A leucine on a helix near the N terminus of the target lay in the middle of the binding site, with side chains from a nanobody's CDR1, CDR3 and framework gathered around it. The target was a DNA methylase from Longimonas, possibly a single domain of the enzyme.

Target sequence: MTRFPYDRNLRPLARALRKNMTKSERRLWTHLRRKQRGYTFNQQFIIGRYIVDFYARQLRLAIEVDGVTHDYEQGDGSDAERQRALEALGITMLRFSSTRIFKDLEQVLYEIDACIDGCERKRRSQ

Starting nanobody: QVQLVESGGGLVQPGGSLRLSCAASRSLSRFKITGWYRQAPGKERESVASHLSGGSTEYADSVKGRFTISRDNAKNTVYLQMNSLKPEDTAVYYCTTLPPSKDGLSWGQGTQVTVSS

The two are predicted to dock like this:
């Protein structure tokens, strides 16, 4: 799978994010690593001008962990533009709140697995 | 789009100190990473220091122990305190931010730091 072009200036920042994962990111990572869901996921993966939290290249599947409550995590209009840009590249986007990672992990993993199945069907139908 | 304005650059002797400032047009508490890059003539731009929203900091090996990044959320300003400056630190220093959506770097215009006797 050919990698999308990306901004090389993001490389040190992606590295910093990997060294300093949040608790919710780390908790989810322990269930994505080592092909536990059947595919390799990369942490803090760079696509174009964006960094996604977790990405499976074979599936073009990105998984995002949003911070706690919307009071200080929301209000940035660029979220919709980012979503559209990544989806225009054929990337499937999943988003989970950090609260769900801590309190609803089994359901989160179920949704991830269902999405993987959907991505596999999409890849086969071309 | 956030606007970033750097200041505090100048000419300083080896061993000296400078404090760079970067004023942001939006609240710094909204940025995932705020940081400093530098570019010397004929060289690639390199990361110098980063301040992550969770409070963690990262530094290039060449500046560890000499440079300190800090953030003042009340003033929407990030600082780079540069001590024990060396001629190798001569470069244009750029402030940059990565928003919480991680959807692209914003850059300031740069401020020149020259370390020379």
């Amino acid at each position: 799978m050919t990698r999308f072009p990306y901004d090389r200036n993001l490389r040190p920042l992606a590295r910093a994010l990997r060294k300093n994962m949040t608790k919710s990111e780390r908790r989810l990572w322990t269930h994505l690593r080592r092909k536990q869901r059947g595919y390799t996921f990369n942490q803090q993966f760079i696509i174009g001008r964006y960094i996604v939290d977790f990405y499976a290249r074979q599936l073009r599947l990105a998984i995002e962990v949003d911070g706690v409550t919307h009071d200080y995590e929301q209000g940035d209009g660029s979220d919709a533009e980012r979503q559209r840009a990544l989806e225009a590249l054929g990337i499937t986007m999943l988003r989970f709140s950090s609260t769900r990672i801590f309190k609803d992990l089994e359901q989160v993993l179920y949704e991830i697995d269902a999405c993987i199945d959907g991505c596999e069907r999409k890849r086969r139908s071309q | 789009q956030v606007q970033l304005v750097e200041s505090g650059g100048g000419l300083v002797q080896p061993g000296g100190s400078l404090r760079l400032s970067c004023a942001a047009s939006r609240s710094l508490s909204r940025f995932k990473i705020t940081g400093w890059y530098r570019q010397a003539p004929g060289k690639e731009r390199e990361s110098v220091a980063s301040h992550l929203s969770g409070g963690s900091t990262e530094y290039a090996d060449s500046v560890k122990g000499r440079f300190t990044i800090s953030r003042d959320n009340a003033k929407n300003t990030v600082y780079l305190q540069m001590n024990s400056l060396k001629p190798e630190d001569t470069a244009v220093y750029y402030c940059t931010t990565l928003p919480p959506s991680k959807d692209g770097l914003s850059w300031g215009q740069g401020t020149q730091v020259t370390v020379s006797s």

Residues are numbered sequentially along each chain, not by an antibody convention. All structures and binding changes described here were predicted by computation, not observed in experiments.

The central leucine was target Leu13. The binder's CDR2 lay farther along the same helix, near target Ala16 and Asn20, while CDR3 ran beside a strand carrying target Tyr50 and Ile51. Each step made a mutation in the running best, initially the starting nanobody.

## Step 1: L105H

Binder Leu105, in CDR3, rested against target Asn9, Leu10 and Leu13. Histidine in its place was strongly disfavored by the calculation. His105 made no lasting contact, and the binder shifted, forming new salt bridges through CDR1 but losing CDR3 hydrogen bonds to target Ile51 and Arg82. A polar ring was probably a poor match for the target's leucines.

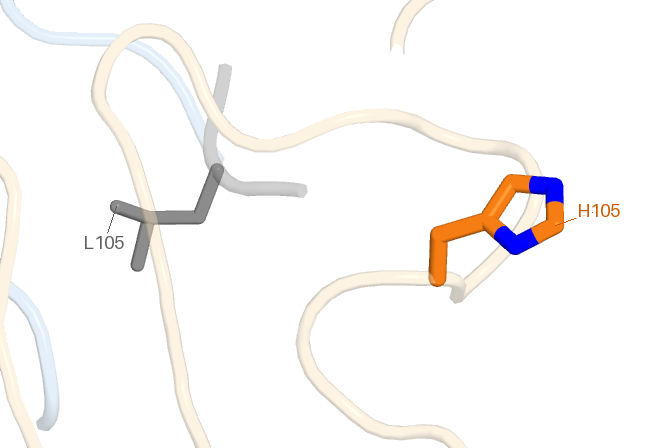
L105H with the old binder laid onto the new pose, the old side chain gray and the new one orange; target residues, blue in close-ups, are too distant to be drawn here. In every panel, a dashed line is a polar contact in that particular model; the text counts only contacts that most of the models share.

## Step 2: I33K

In CDR1, binder Ile33 touched target Leu13 and Leu17. The lysine variant was predicted to bind far more weakly. It could not be placed reliably on the target, so its contacts were unknown, but burying a charge against leucines would be expected to carry a high cost.

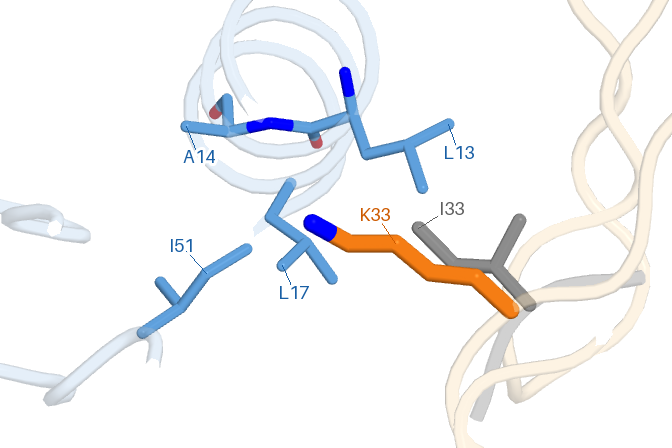
I33K laid onto the earlier design's pose, with target Leu13, Ala14, Leu17 and Ile51.

## Step 3: L105E

Glutamate replaced binder Leu105 at its contact with target Asn9, Leu10 and Leu13. The mutation was predicted to be highly deleterious, and no dependable binding geometry emerged. The likely reason was that a carboxylate must shed water to enter this largely nonpolar patch and receives little in return.

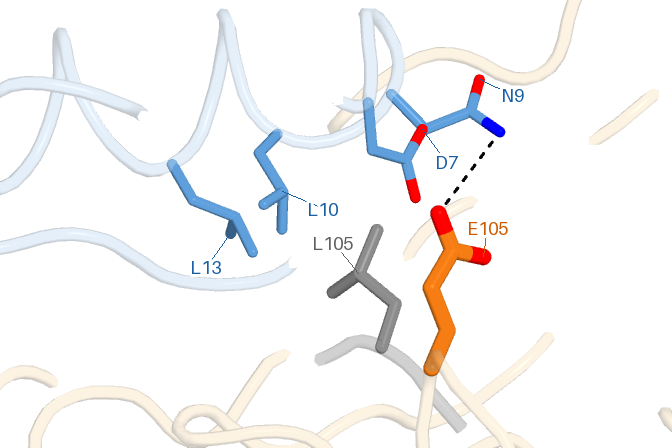
L105E with target Asp7, Asn9, Leu10 and Leu13.

## Step 4: E58Y

Binder Glu58, in CDR2, touched target Ala16, formed a salt bridge with Lys19 and hydrogen-bonded to Asn20. Tyrosine was predicted to be neutral and was not retained. It lay against the same residues and kept a hydrogen bond to Asn20, so packing by the ring may have offset the lost charge pair.

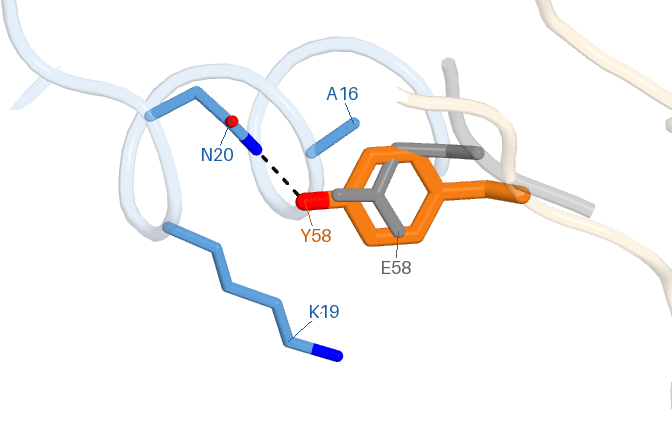
E58Y with target Ala16, Lys19 and Asn20.

## Step 5: I33L

Binder Ile33, which spanned target Leu13 and Leu17, was exchanged for its isomer leucine. The modelled interface deteriorated. Leu33 still reached Leu13 but no longer met Leu17. Together with the lysine result, this suggested that the position needed a particular shape as well as nonpolar character, since moving a single branch was enough to lose a contact.

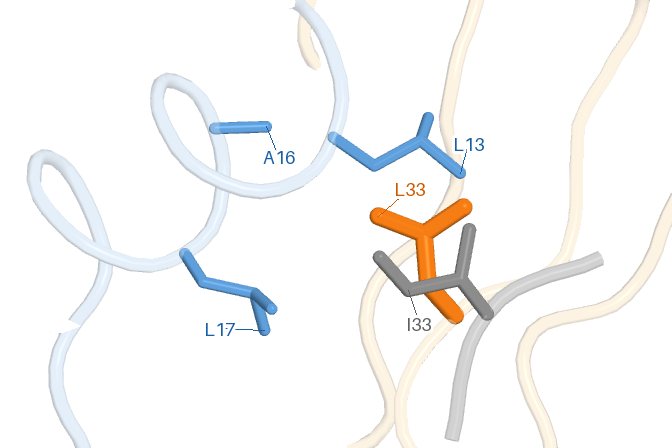
I33L with target Leu13, Ala16 and Leu17.

## Step 6: S101E

Binder Ser101, in CDR3, hydrogen-bonded through its backbone to target Arg82. Glutamate left predicted binding about the same, and serine stayed. The backbone of Glu101 bonded to target Ser78, while its side chain lay against the like-charged Asp79. Binder Lys102 lost its hold on target Gln44 and Ile51, but binder Lys32 paired with target Asp53 and binder Leu98 reached Ile51. These gains and losses may have cancelled.

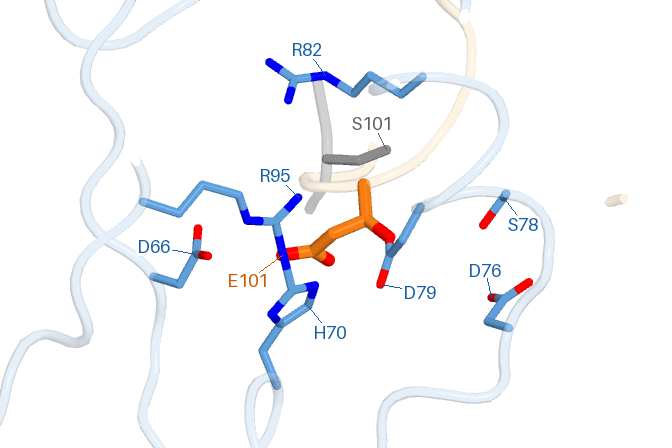
S101E with nearby target residues, including Ser78, Asp79 and Arg82.

## Step 7: S101W

The same serine, with its backbone bond to target Arg82, was next replaced by tryptophan. The calculation showed no clear preference, leaving the running best unchanged. Trp101 leaned on target His70 and Arg82, while binder Lys102 again parted from target Gln44 and Ile51. There appeared to be room for a large ring, but its added surface brought no net benefit.

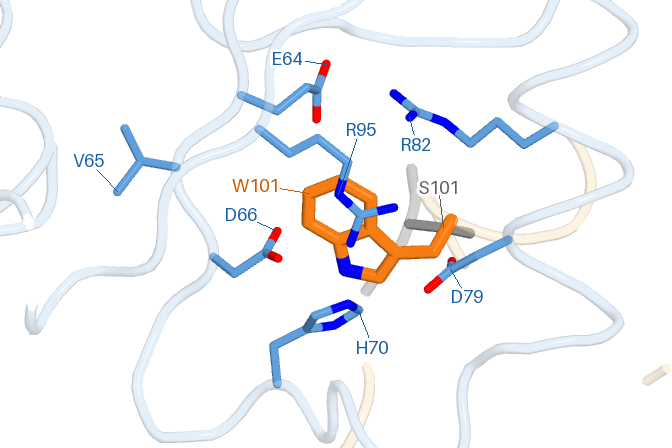
S101W with nearby target residues, including His70, Asp79 and Arg82.

## Step 8: L52K

Binder Leu52, in CDR2, covered target Ala16, Leu17 and Asn20. With lysine there, the nanobody was predicted to bind more weakly. Lys52 gained a hydrogen bond to the Asn20 backbone but lost Ala16, and binder Glu58 lost its own bond to Asn20. A slender, charged side chain probably covered the end of the helix less well than branched leucine.

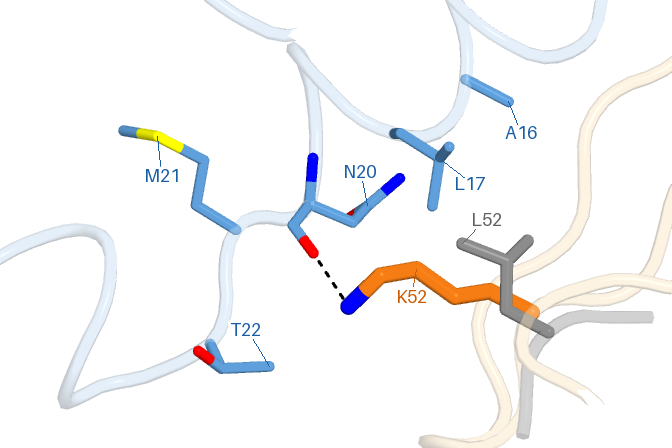
L52K with target Ala16, Leu17, Asn20, Met21 and Thr22.

## Step 9: S101D

Aspartate was substituted for binder Ser101, the backbone partner of target Arg82. The mutation was predicted to be neutral and was set aside. Asp101 touched target Ser78. As with glutamate and tryptophan, binder Lys102 lost contacts while binder Lys32 gained a salt bridge to target Asp53, apparently an even exchange.

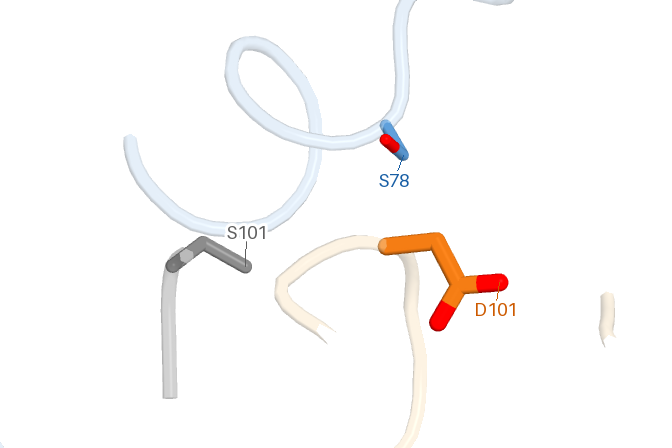
S101D with target Ser78, the old binder laid onto the new pose.

## Step 10: S56A

Binder Ser56, in CDR2, sat against target Asn20 and hydrogen-bonded to it. Alanine was favored by the calculation, and S56A entered the running best. Ala56 kept the contact without the hydrogen bond, and binder framework residue Tyr37 gained a contact with target Pro12. The serine's bond may have been worth less than the cost of taking its hydroxyl out of water.

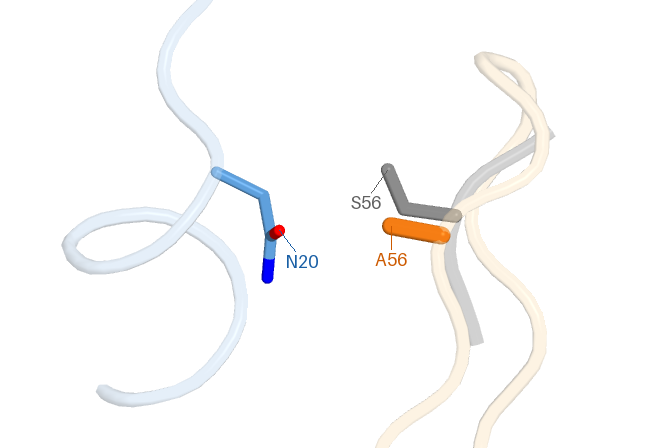
S56A with target Asn20.

## Step 11: L98S

Binder Leu98, in CDR3, pressed against target Leu13. On its replacement by serine, the modelled interface deteriorated sharply. Ser98 only grazed Leu13, and the binder moved. A short, polar side chain presumably left a gap in the hydrophobic cluster around the central leucine.

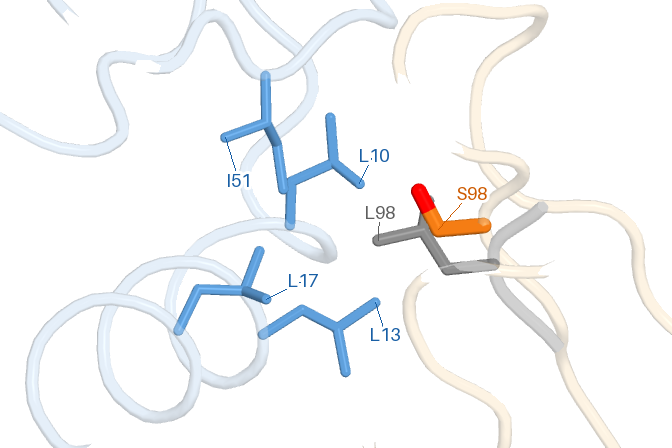
L98S with target Leu10, Leu13, Leu17 and Ile51.

## Step 12: L105V

Valine was tried in place of binder Leu105, which contacted target Asn9, Leu10 and Leu13. This variant was predicted to bind much more weakly. Val105 reached only Leu10, and the binder shifted, trading contacts much as it had with histidine. Since valine is nonpolar, the results at this position pointed to a need for leucine's reach as well as its hydrophobicity.

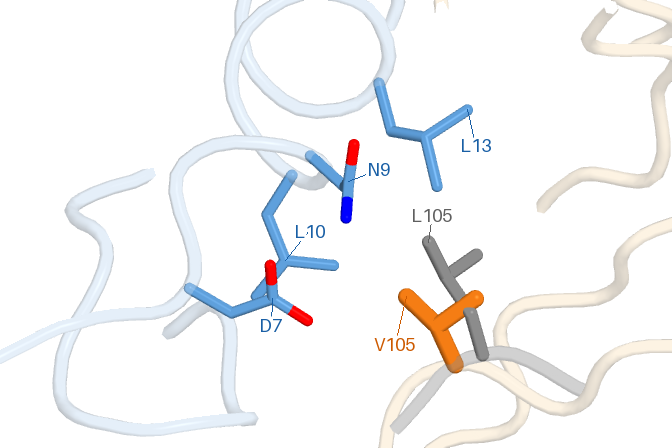
L105V with target Asp7, Asn9, Leu10 and Leu13.

## Step 13: A56G

Glycine removed the methyl group of binder Ala56, which lay against target Asn20. The mutation was disfavored by the calculation, so alanine remained. Gly56 scarcely met Asn20, and the binder repositioned, losing hydrogen bonds to target Gln44 and Arg82. The position seemed able to spare a hydroxyl but not its whole side chain, although glycine's flexibility may also have contributed.

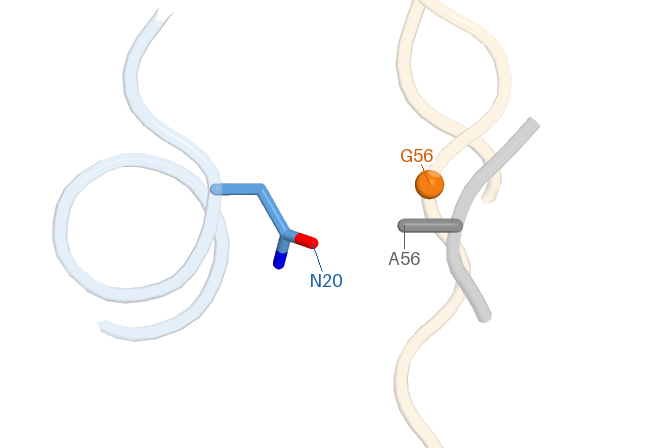
A56G with target Asn20.

## Step 14: D103S

In the running best, CDR3 residue Asp103 formed a salt bridge with target Arg49 and rested on Tyr50. The serine variant was predicted to bind more tightly, and D103S was carried forward with S56A. Ser103 kept the Tyr50 contact and hydrogen-bonded through its backbone to Arg49. The contacts did not clearly explain the gain; perhaps a small neutral residue was easier to desolvate beside the aromatic ring.

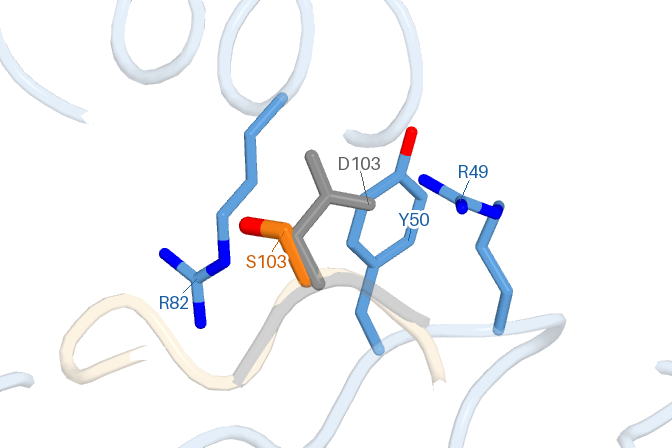
D103S with target Arg49, Tyr50 and Arg82.

## Step 15: K102M

Binder Lys102 hydrogen-bonded to target Gln44, formed a salt bridge with Asp53, and met Ile51 through both packing and a bond between backbones. Methionine was predicted to be severely deleterious. Met102 merely brushed target Ser78, and in the altered pose binder Ile33 and Leu98 lost target Leu17 and Leu13, respectively. Methionine is similar in length but lacks the charged amino group, which probably held the loop against the target strand.

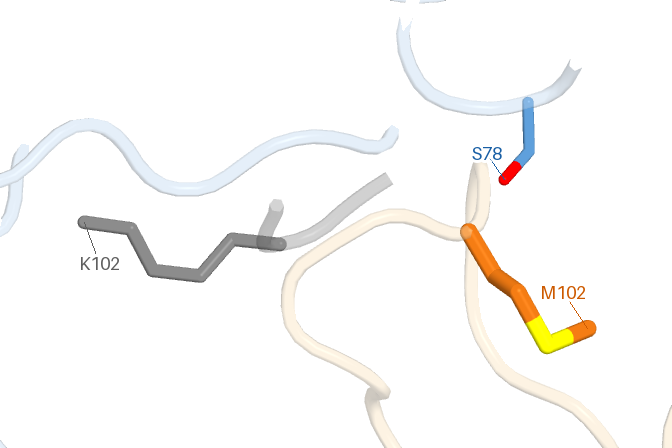
K102M with target Ser78, the old binder laid onto the new pose.

## Step 16: P100M

Binder Pro100, in CDR3, had no persistent contact with the target. With methionine there, the modelled interface improved, and P100M joined the running best. Met100 made no persistent contact either, so direct interactions did not account for the result. Removing proline's backbone constraint may have let the neighboring residues settle more comfortably.

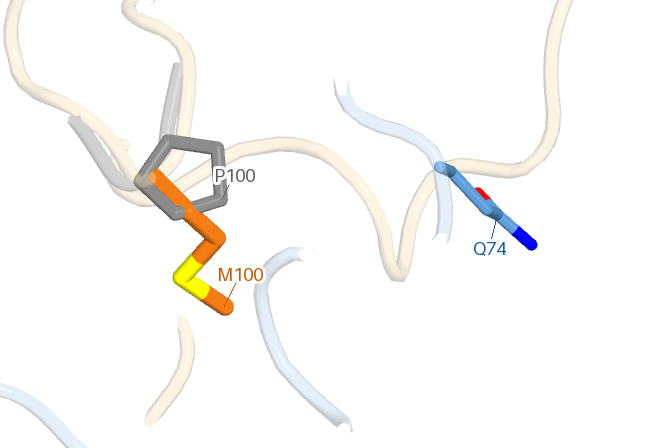
P100M with target Gln74.

## Step 17: S101T

Threonine added a methyl group to binder Ser101, whose backbone still bonded to target Arg82. Predicted binding was essentially unchanged, and the mutation was not kept. Thr101 preserved that bond, consistent with a position where side-chain identity mattered little.

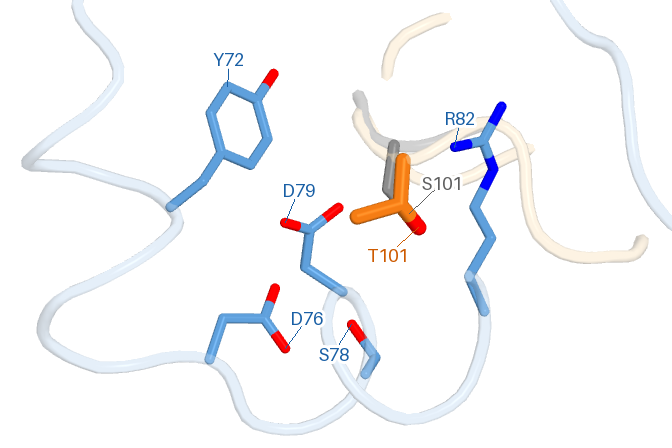
S101T with target Tyr72, Asp76, Ser78, Asp79 and Arg82.

## The final design

The best design overall was S56A+P100M+D103S. The calculation strongly favored it over the starting nanobody, and its interface was predicted with confidence.

Final sequence: QVQLVESGGGLVQPGGSLRLSCAASRSLSRFKITGWYRQAPGKERESVASHLSGGATEYADSVKGRFTISRDNAKNTVYLQMNSLKPEDTAVYYCTTLPMSKSGLSWGQGTQVTVSS

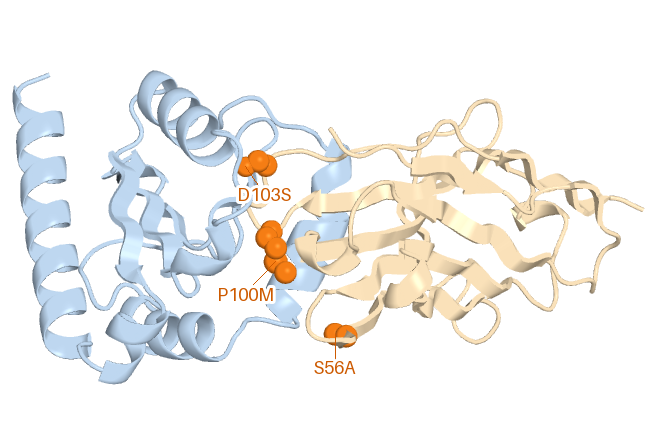
The whole final complex, with the target pale blue, the binder pale orange and the side chains that differ from the start shown as orange spheres.

Above all, the predictions favored a closely fitted hydrophobic cluster around target Leu10, Leu13 and Leu17, supplied by binder Ile33, Leu98 and Leu105, with Leu52 extending it toward the end of the helix. Every polar or charged replacement tried at these positions was disfavored, as were the conservative changes I33L and L105V. Binder framework residues Tyr37, Ser47 and Trp107 also lined the helix but were not tested.

The other apparent anchor was binder Lys102, which engaged target Gln44, Ile51 and Asp53, near a backbone bond between binder Gly104 and target Arg49. Around these anchors, the calculation preferred alanine to serine or glycine at binder position 56, serine to aspartate at 103 and, for unclear reasons, methionine to proline at 100. Position 101 tolerated varied side chains, and position 58 accepted glutamate or tyrosine.

The favored binder therefore kept aliphatic side chains of matching length and branching on the helix, a lysine at the strand and small neutral residues beside target Asn20 and Tyr50. The changes to avoid were shortening or charging the hydrophobic cluster and removing the charge of Lys102, losses for which new salt bridges elsewhere did not compensate in the model.